The target is a (2Fe-2S) ferredoxin domain-containing protein from Archangiaceae, possibly a single domain of it. The site is largely helical and rich in charge, with lysine and arginine side chains lying among acidic and hydrophobic ones.

Target sequence: MSDARPVRPPWKSGFVLVCKKCSGNKNLDLRKWLERRLEAEGHDDEVKVLKVSCMDICPKGRVMAVVPPGPEGSPGGCYAVDPLHEREDFYRRVLKLLPEDHPKTH

The binder is a nanobody, which starts as: QVKLEESGGGLVQAGGSLRLSCAASGSIDSIELVGWFRQAPGKEREFVADIIWSDGSTYYADSVKGRFTIYRDNYKNTVYLQMNSLKPEDTAVYYCNALDSETEGTYWGQGTQVTVSS

This is the structural model for those sequences.
């Protein structure tokens, strides 16, 4: 039995899983839009958007996405995102994966 | 291939208005979304506004909401950014960007300078 080998991930700060098969992508491809936005604002080496084919939830007119927990108090979650109306709010949630400049002493 | 050409930038006093244009040409049938970003000297490029090509729905950054309006000319394949109540903080190079359904990349214009003096 071989052991799993650790590898350096292709992201510095985090990833987002986005369902490629959800019907909401017909309205706007959420993965492409999110990758574009991360790249345009200089975050494309920090956060990678990963396609998945099925998450067993197919919300009508929406796209399933998973955001892992981020640094210090940024909980992750599963989201059903309306790409037409909720893409910007979702992007702000994705940005919580980035390191923050928080003075924290406890 | 999609080509984008921005125009309409310039110098304006605070409180004034400008209209930026982004003319799209080439293989424009597959454009999904056109948007504006801006970059001030020494700062990161930031989102301003976008418009969905097919249904005209829009989204605005909080810093420009209520002052800027993005809209599309159905005839000219051109997207406009009407910028009202301009502030010195709006000074930046404004870039047009298009998201295309047929390719994995995006298309950028050359940029147009907007300078708002106090």
């Amino acid at each position: 039995m071989s052991d799993a080998r650790p590898v350096r991930p292709p992201w510095k700060s985090g990833f987002v899983l986005v369902c490629k098969k959800c019907s909401g992508n017909k309205n706007l491809d959420l993965r492409k839009w999110l990758e574009r936005r991360l790249e345009a604002e200089g975050h494309d080496d920090e956060v990678k958007v990963l396609k998945v084919s099925c998450m067993d939830i197919c919300p009508k007119g929406r796209v399933m996405a998973v955001v892992p927990p981020g640094p210090e108090g940024s909980p992750g979650g599963c989201y059903a995102v309306d790409p037409l109306h909720e893409r910007e709010d979702f992007y702000r949630r994705v940005l919580k994966l980035l390191p923050e400049d928080h003075p924290k002493t406890h | 291939q999609v080509k984008l050409e921005e125009s309409g930038g310039g110098l304006v006093q605070a409180g004034g208005s400008l209209r930026l244009s982004c003319a799209a040409s080439g293989s424009i049938d597959s454009i999904e979304l056109v948007g504006w970003f801006r970059q001030a000297p020494g700062k990161e490029r930031e989102f301003v506004a976008d418009i969905i090509w097919s249904d005209g729905s829009t989204y605005y950054a909080d810093s420009v909401k209520g002052r800027f309006t993005i809209y599309r000319d159905n005839y000219k394949n051109t997207v406009y950014l009407q910028m009202n109540s301009l502030k010195p903080e709006d000074t930046a190079v404004y870039y047009c960007n298009a998201l295309d359904s047929e390719t994995e990349g995006t298309y950028w214009g050359q940029g147009t300078q907007v300078t708002v003096s106090s």

Residues are numbered sequentially along each chain, not by an antibody scheme. Every structure and every effect on binding here is a computed prediction, not a measurement. Each trial mutates the reference, the best design so far, and is compared with it.

## Trial 1: Asn97Asp

Problem: What does Asn97Asp, in the binder's CDR3, do to the starting design?

Solution: The modelled interaction gets stronger. Asn97 packs against the target's Arg36 and hydrogen-bonds to it; aspartate keeps the packing and forms a salt bridge. Adding a complementary charge with little change of shape probably explains the gain. Elsewhere, binder Trp108 gains a hydrogen bond to target Glu39, while binder Arg45 loses one to the backbone of target Ala40. This design becomes the reference.

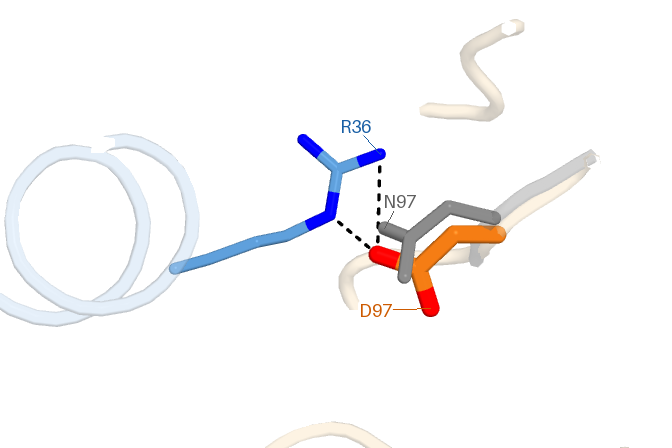
Asn97Asp beside target Arg36, with the old side chain gray, the new one orange and the target's residues blue. Throughout, dashed lines are the polar contacts of just the one model drawn; the text counts only contacts that most of the models share.

## Trial 2: Leu99Phe

Problem: How does CDR3 take an aromatic ring through Leu99Phe?

Solution: The predicted interaction becomes far weaker, and the mutation is dropped. Leu99 nestles against the target's Leu28, Lys32, Trp33 and Arg36, whereas the phenylalanine variant cannot be placed reliably. A rigid, flat ring may not fit where the branched leucine does.

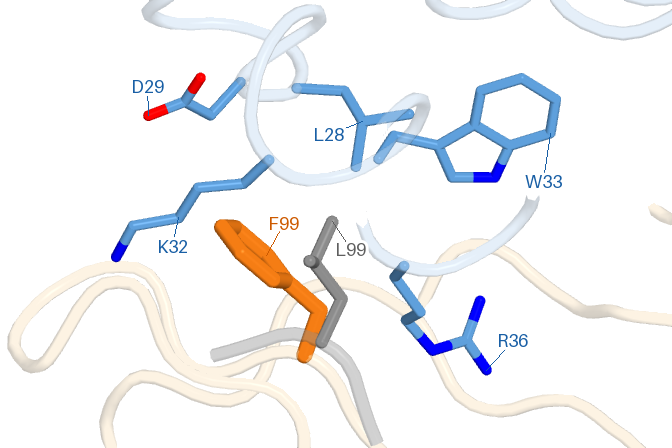
Leu99Phe laid onto the reference's pose, with target Leu28, Asp29, Lys32, Trp33 and Arg36.

## Trial 3: Ile52Lys and Thr106Asp

Problem: What follows from pairing Ile52Lys in CDR2 with Thr106Asp in CDR3?

Solution: Together they greatly weaken the modelled interaction, and neither is kept. In the reference, Ile52 rests on the target's Leu28 and Leu84, and Thr106 only grazes target Arg36 and Glu39. The variant has no dependable binding arrangement. Putting a charge against leucines is a plausible cost, but the trial cannot separate the two mutations.

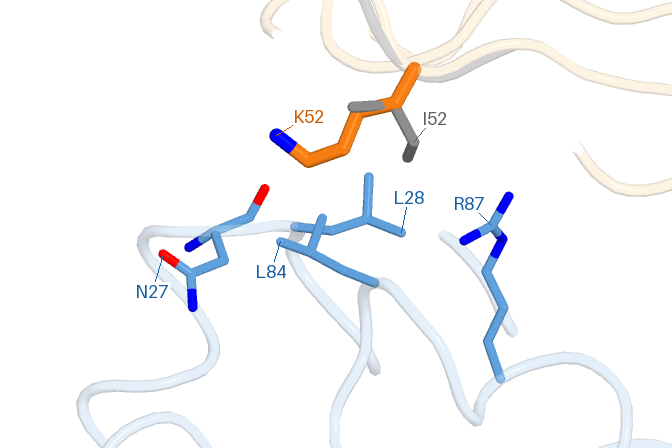
Ile52Lys laid onto the reference's pose, with target Asn27, Leu28, Leu84 and Arg87.

## Trial 4: Leu33Tyr

Problem: What is the effect of Leu33Tyr in CDR1?

Solution: The modelled interaction gets much weaker, so the reference stands. The binder's Leu33 makes a hydrophobic contact with the target's Leu28. With tyrosine there, the position of the nanobody becomes uncertain, perhaps because the larger ring and its hydroxyl suit this spot poorly.

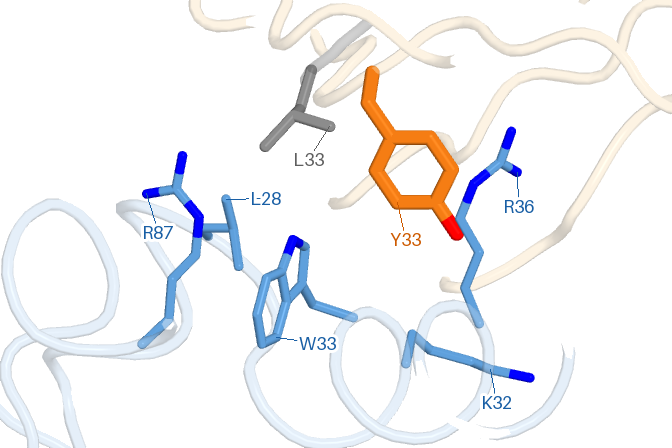
Leu33Tyr among target Leu28, Lys32, Trp33, Arg36 and Arg87.

## Trial 5: Glu32Ile

Problem: How does the design respond when Glu32Ile makes CDR1 more hydrophobic?

Solution: Its predicted interaction is weaker, and glutamate stays. Glu32 hydrogen-bonds to the backbone of the target's Asp29; isoleucine cannot, and leans on target Leu28 instead. Binder Ile52 also loses touch with Leu28, and binder Ser101 loses its backbone hydrogen bond to target Lys32. The new packing apparently does not repay these losses.

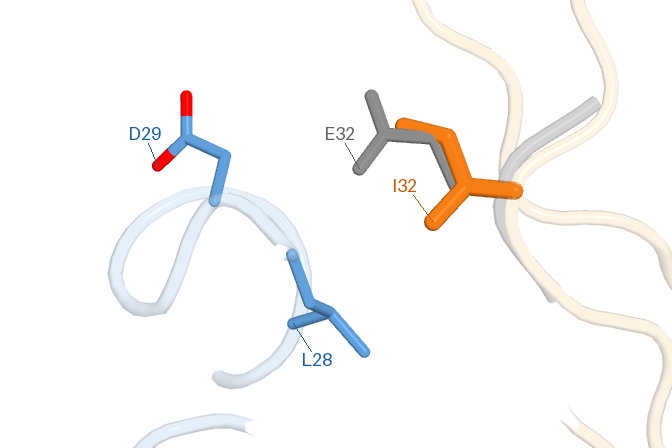
Glu32Ile next to target Leu28 and Asp29.

## Trial 6: Asp100Asn

Problem: What happens when Asp100Asn removes a negative charge from CDR3?

Solution: The modelled interaction is essentially unchanged, and the reference remains. Both residues hydrogen-bond to the target's Lys32 through the backbone, which suggests that the side chain's charge matters little here.

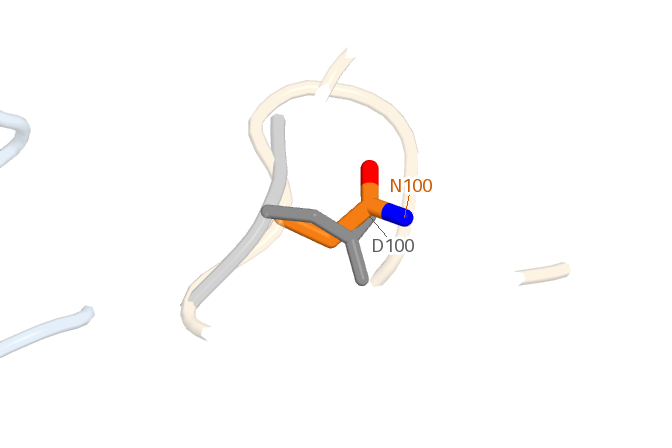
Asp100Asn, with no target residue close enough to be drawn.

## Trial 7: Leu99Trp and Thr106Asp

Problem: How do Leu99Trp and Thr106Asp, both in CDR3, fare together?

Solution: The pair makes the modelled interaction weaker and is set aside. The nanobody docks differently. Trp99 lies against the target's Asp29 and Lys32, giving up leucine's contacts with Leu28, Trp33 and Arg36. Binder Asp106 forms salt bridges with target Lys32 and Arg36, where threonine had only slight contact. Attractive charge pairs thus do not guarantee a better interface, though neither mutation can be blamed alone.

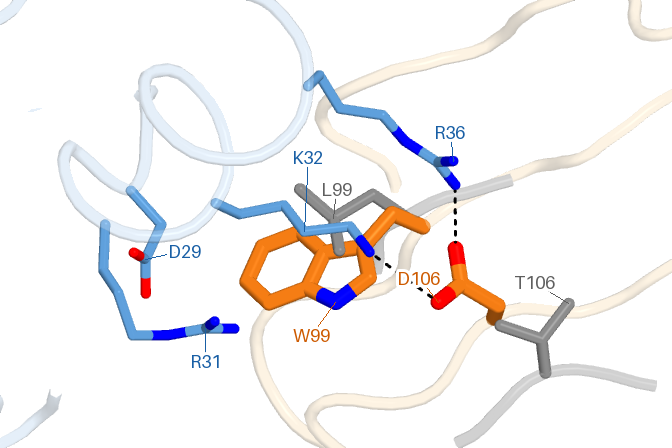
Leu99Trp and Thr106Asp, with the old binder laid onto the variant's pose and target Asp29, Arg31, Lys32 and Arg36 drawn.

## Trial 8: Glu104Lys

Problem: What does reversing a CDR3 charge with Glu104Lys do?

Solution: Predicted binding weakens sharply, so Glu104 is retained. The glutamate forms a salt bridge with the target's Arg31, despite sitting near the like-charged target Glu35. Lysine finds no lasting partner, not even Glu35. The binder also loses Ile52's packing on target Leu28 and Trp108's hydrogen bond to target Glu39. The attraction to Arg31 seems to outweigh the nearby repulsion.

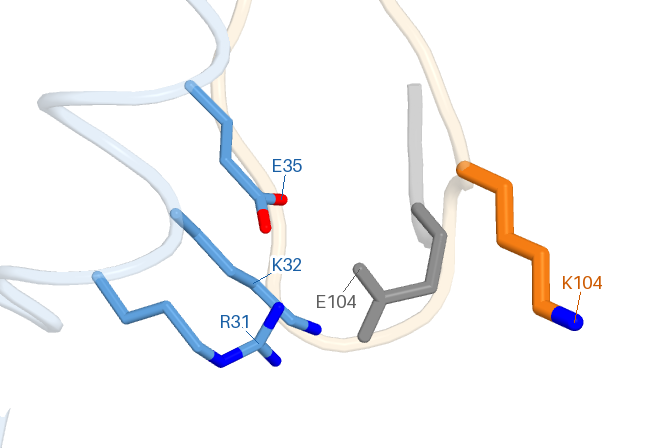
Glu104Lys near target Arg31, Lys32 and Glu35.

## Trial 9: Leu33Glu

Problem: How does an acid fare in CDR1, introduced by Leu33Glu?

Solution: The result is a far weaker modelled interaction, and the mutation is discarded. Leucine's contact with the target's Leu28 gives way to a complex with no trustworthy arrangement. Although target arginines lie nearby, this position seems to need nonpolar packing more than a charge.

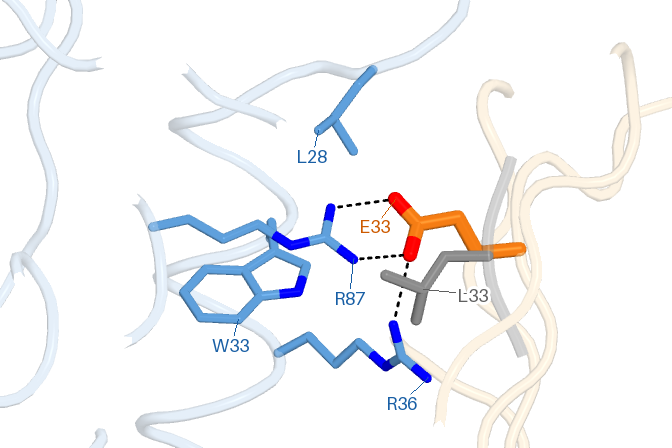
Leu33Glu with target Leu28, Trp33, Arg36 and Arg87.

## Trial 10: Ser101Ala

Problem: What comes of removing a CDR3 hydroxyl with Ser101Ala?

Solution: The modelled interaction weakens, and alanine is not adopted. The backbone hydrogen bond to the target's Lys32 survives. Elsewhere, binder Glu32 gains packing on target Leu28, and binder Trp108 loses its hydrogen bond to target Glu39. These contacts do not clearly explain the decline.

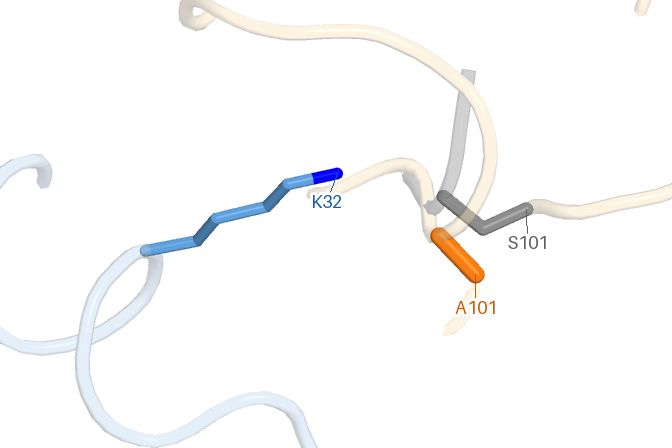
Ser101Ala beside target Lys32.

## Trial 11: Leu33Thr

Problem: What about a smaller side chain in CDR1, through Leu33Thr?

Solution: Again the predicted interaction is much weaker, and leucine stays. Threonine is shorter and more polar than the leucine that meets target Leu28, and the variant does not dock convincingly. With tyrosine and glutamate faring similarly, the binder's position 33 appears to depend on leucine's combination of shape and hydrophobicity.

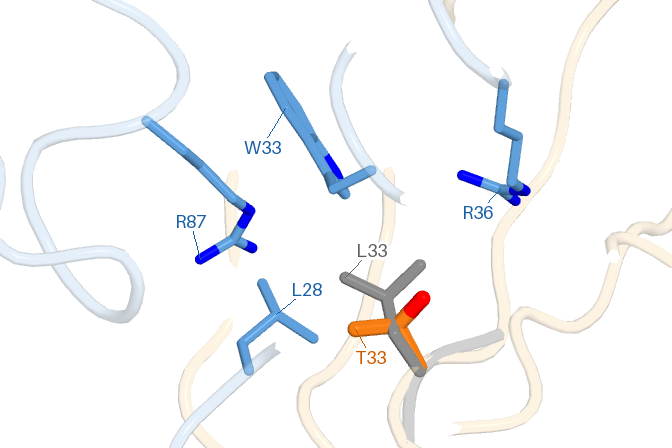
Leu33Thr laid onto the reference's pose, with target Leu28, Trp33, Arg36 and Arg87.

## Trial 12: Leu99Asp

Problem: What does a further negative charge in CDR3, from Leu99Asp, bring?

Solution: It leaves the modelled interaction far weaker and is not carried forward. No reliable complex emerges. Leu99 packs on the target's Lys32 and Arg36, but also on Leu28 and Trp33, and a short acid is probably a poor substitute there. Taken with the aromatic variants, this points to a need for a medium-sized aliphatic side chain.

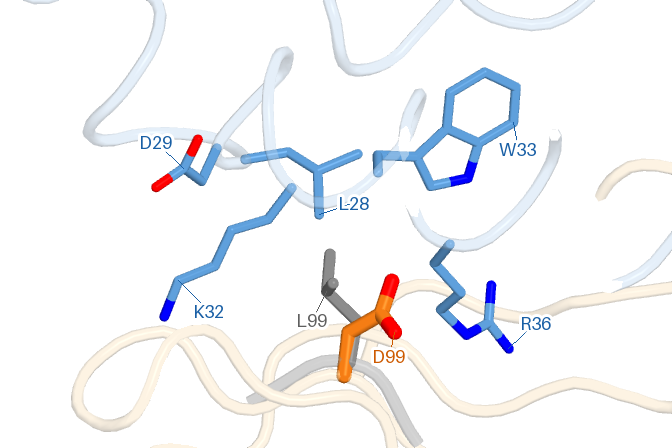
Leu99Asp laid onto the reference's pose, with target Leu28, Asp29, Lys32, Trp33 and Arg36.

## Trial 13: Asp50Glu

Problem: What changes when Asp50Glu lengthens an acidic side chain in CDR2?

Solution: The modelled interaction grows stronger, making this the new reference. Asp50 forms a salt bridge with the target's Arg87, close to the like-charged Glu88. Glutamate keeps both features, and adds a salt bridge to target Arg36 and a hydrogen bond to target Trp33. Its extra reach is the likely benefit. Packing shifts too: binder Glu32 and Ser54 pick up target Leu28 and Asn27 respectively, while binder Ile52 leaves target Leu28 and Leu84, and binder Leu99 leaves Leu28.

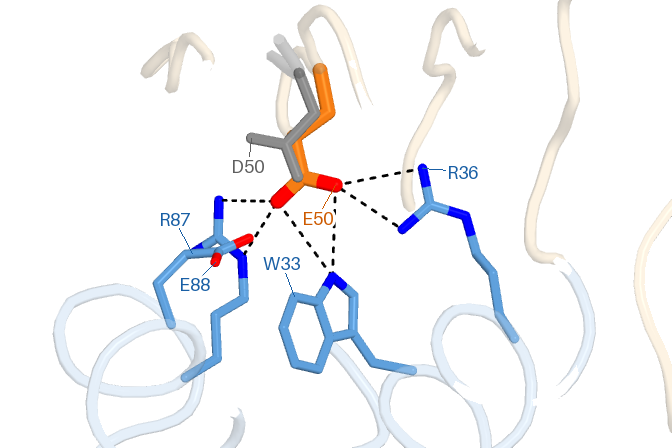
Asp50Glu among target Trp33, Arg36, Arg87 and Glu88.

## Trial 14: Tyr59Leu and Ser101Arg

Problem: How does the design do with Tyr59Leu in CDR2 and Ser101Arg in CDR3?

Solution: A stronger interaction is predicted, and both mutations enter the reference. Leu59 packs on the target's Glu88 as tyrosine did, and Arg101 keeps the backbone hydrogen bond to target Lys32. Binder Ile52 regains target Leu28, and binder Glu50 is no longer close to Glu88, though binder Ser54 loses target Asn27. Restored packing and eased repulsion may help, but the gain cannot be assigned to either mutation.

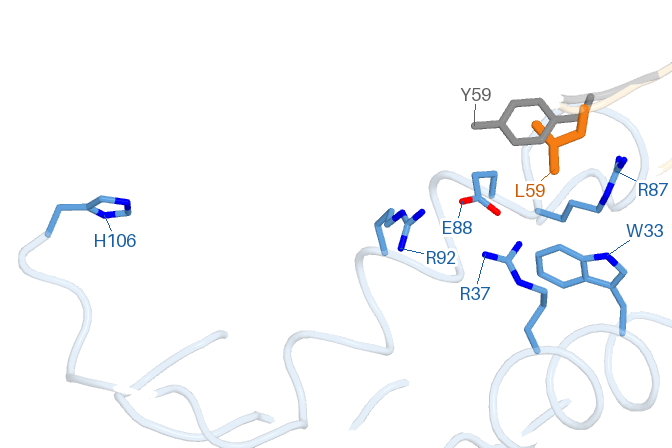
Tyr59Leu with target Trp33, Arg37, Arg87, Glu88, Arg92 and His106.

## Trial 15: Arg101Glu and Glu104Trp

Problem: What results from combining Arg101Glu and Glu104Trp in CDR3?

Solution: The modelled interaction gets far weaker, so the reference is unchanged. There, Arg101's backbone bonds to the target's Lys32, and Glu104 pairs with target Arg31; the variant has no well-defined placement. Tryptophan cannot make that salt bridge, which fits the result for Glu104Lys, but Arg101Glu may also contribute.

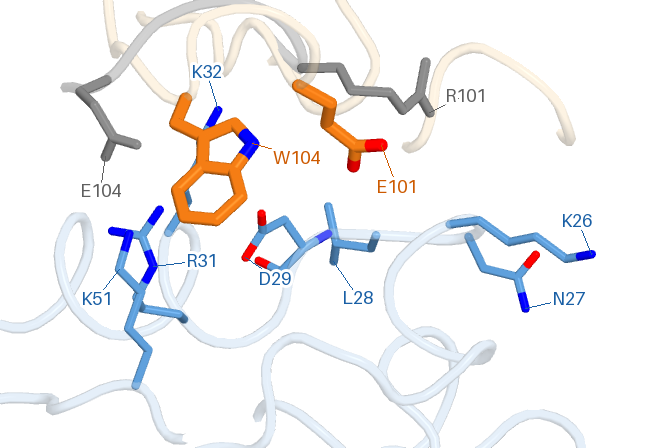
Glu104Trp and Arg101Glu laid onto the reference's pose, with target Lys26, Asn27, Leu28, Asp29, Arg31, Lys32 and Lys51.

## Trial 16: Ile52Trp

Problem: What does added bulk in CDR2, from Ile52Trp, do?

Solution: The predicted interaction gets weaker, and isoleucine is kept. Ile52 sits against the target's Leu28, Leu84 and Arg87. Tryptophan holds on to Leu28 and reaches target Asn27, but loses Leu84 and Arg87, while binder Glu32 loses its packing on Leu28. The compact aliphatic side chain seems to match this patch better.

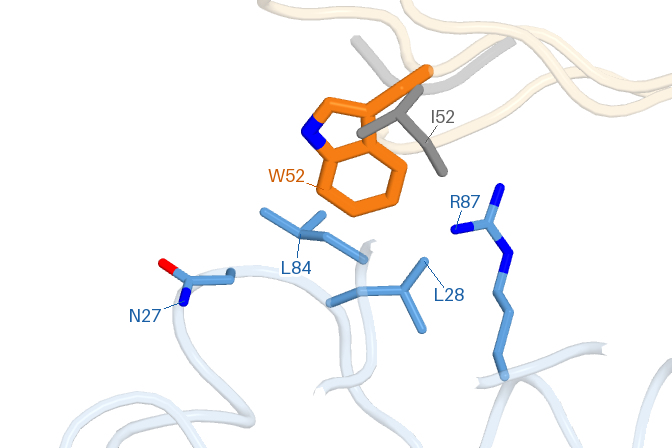
Ile52Trp with target Asn27, Leu28, Leu84 and Arg87.

## What the target wants

The best design comes from trial 14 and carries Asp50Glu, Tyr59Leu, Asn97Asp and Ser101Arg. Its modelled interaction is far stronger than the starting design's, and its interface is predicted with confidence.

Final sequence: QVKLEESGGGLVQAGGSLRLSCAASGSIDSIELVGWFRQAPGKEREFVAEIIWSDGSTLYADSVKGRFTIYRDNYKNTVYLQMNSLKPEDTAVYYCDALDRETEGTYWGQGTQVTVSS

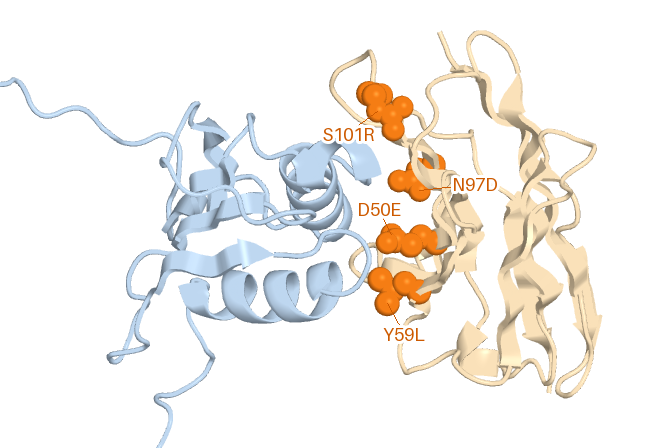
The whole final complex, with the target pale blue, the binder pale orange and the side chains that differ from the start as orange spheres.

The predictions favor acids that reach the target's arginines: binder Asp97 for Arg36, the longer Glu50 for Arg36 and Arg87, and Glu104 for Arg31. They also favor aliphatic packing, with binder Leu99 against target Lys32, Trp33 and Arg36, binder Ile52 against target Leu28, Leu84 and Arg87, and binder Leu33, which now rests on target Arg36.

Around these, binder Glu32 bonds to the backbone of target Asp29, and CDR3 positions 100, 101 and 103 hold target Lys32 through backbone hydrogen bonds. Position 100 accepts aspartate or asparagine, while Arg101 and Leu59 are supported only as a pair. The framework's Phe37, Arg45, Phe47 and Trp108, never mutated here, cover the patch formed by target Arg36, Arg37 and Ala40.

The predictions argue against aromatic or charged replacements at binder positions 33, 52 and 99, although some were tried only in pairs. They also disfavor threonine at 33, isoleucine at 32, alanine at 101 and loss of the acid at 104. Even on this charged surface, an added acid appears to help where it meets an arginine without displacing hydrophobic packing.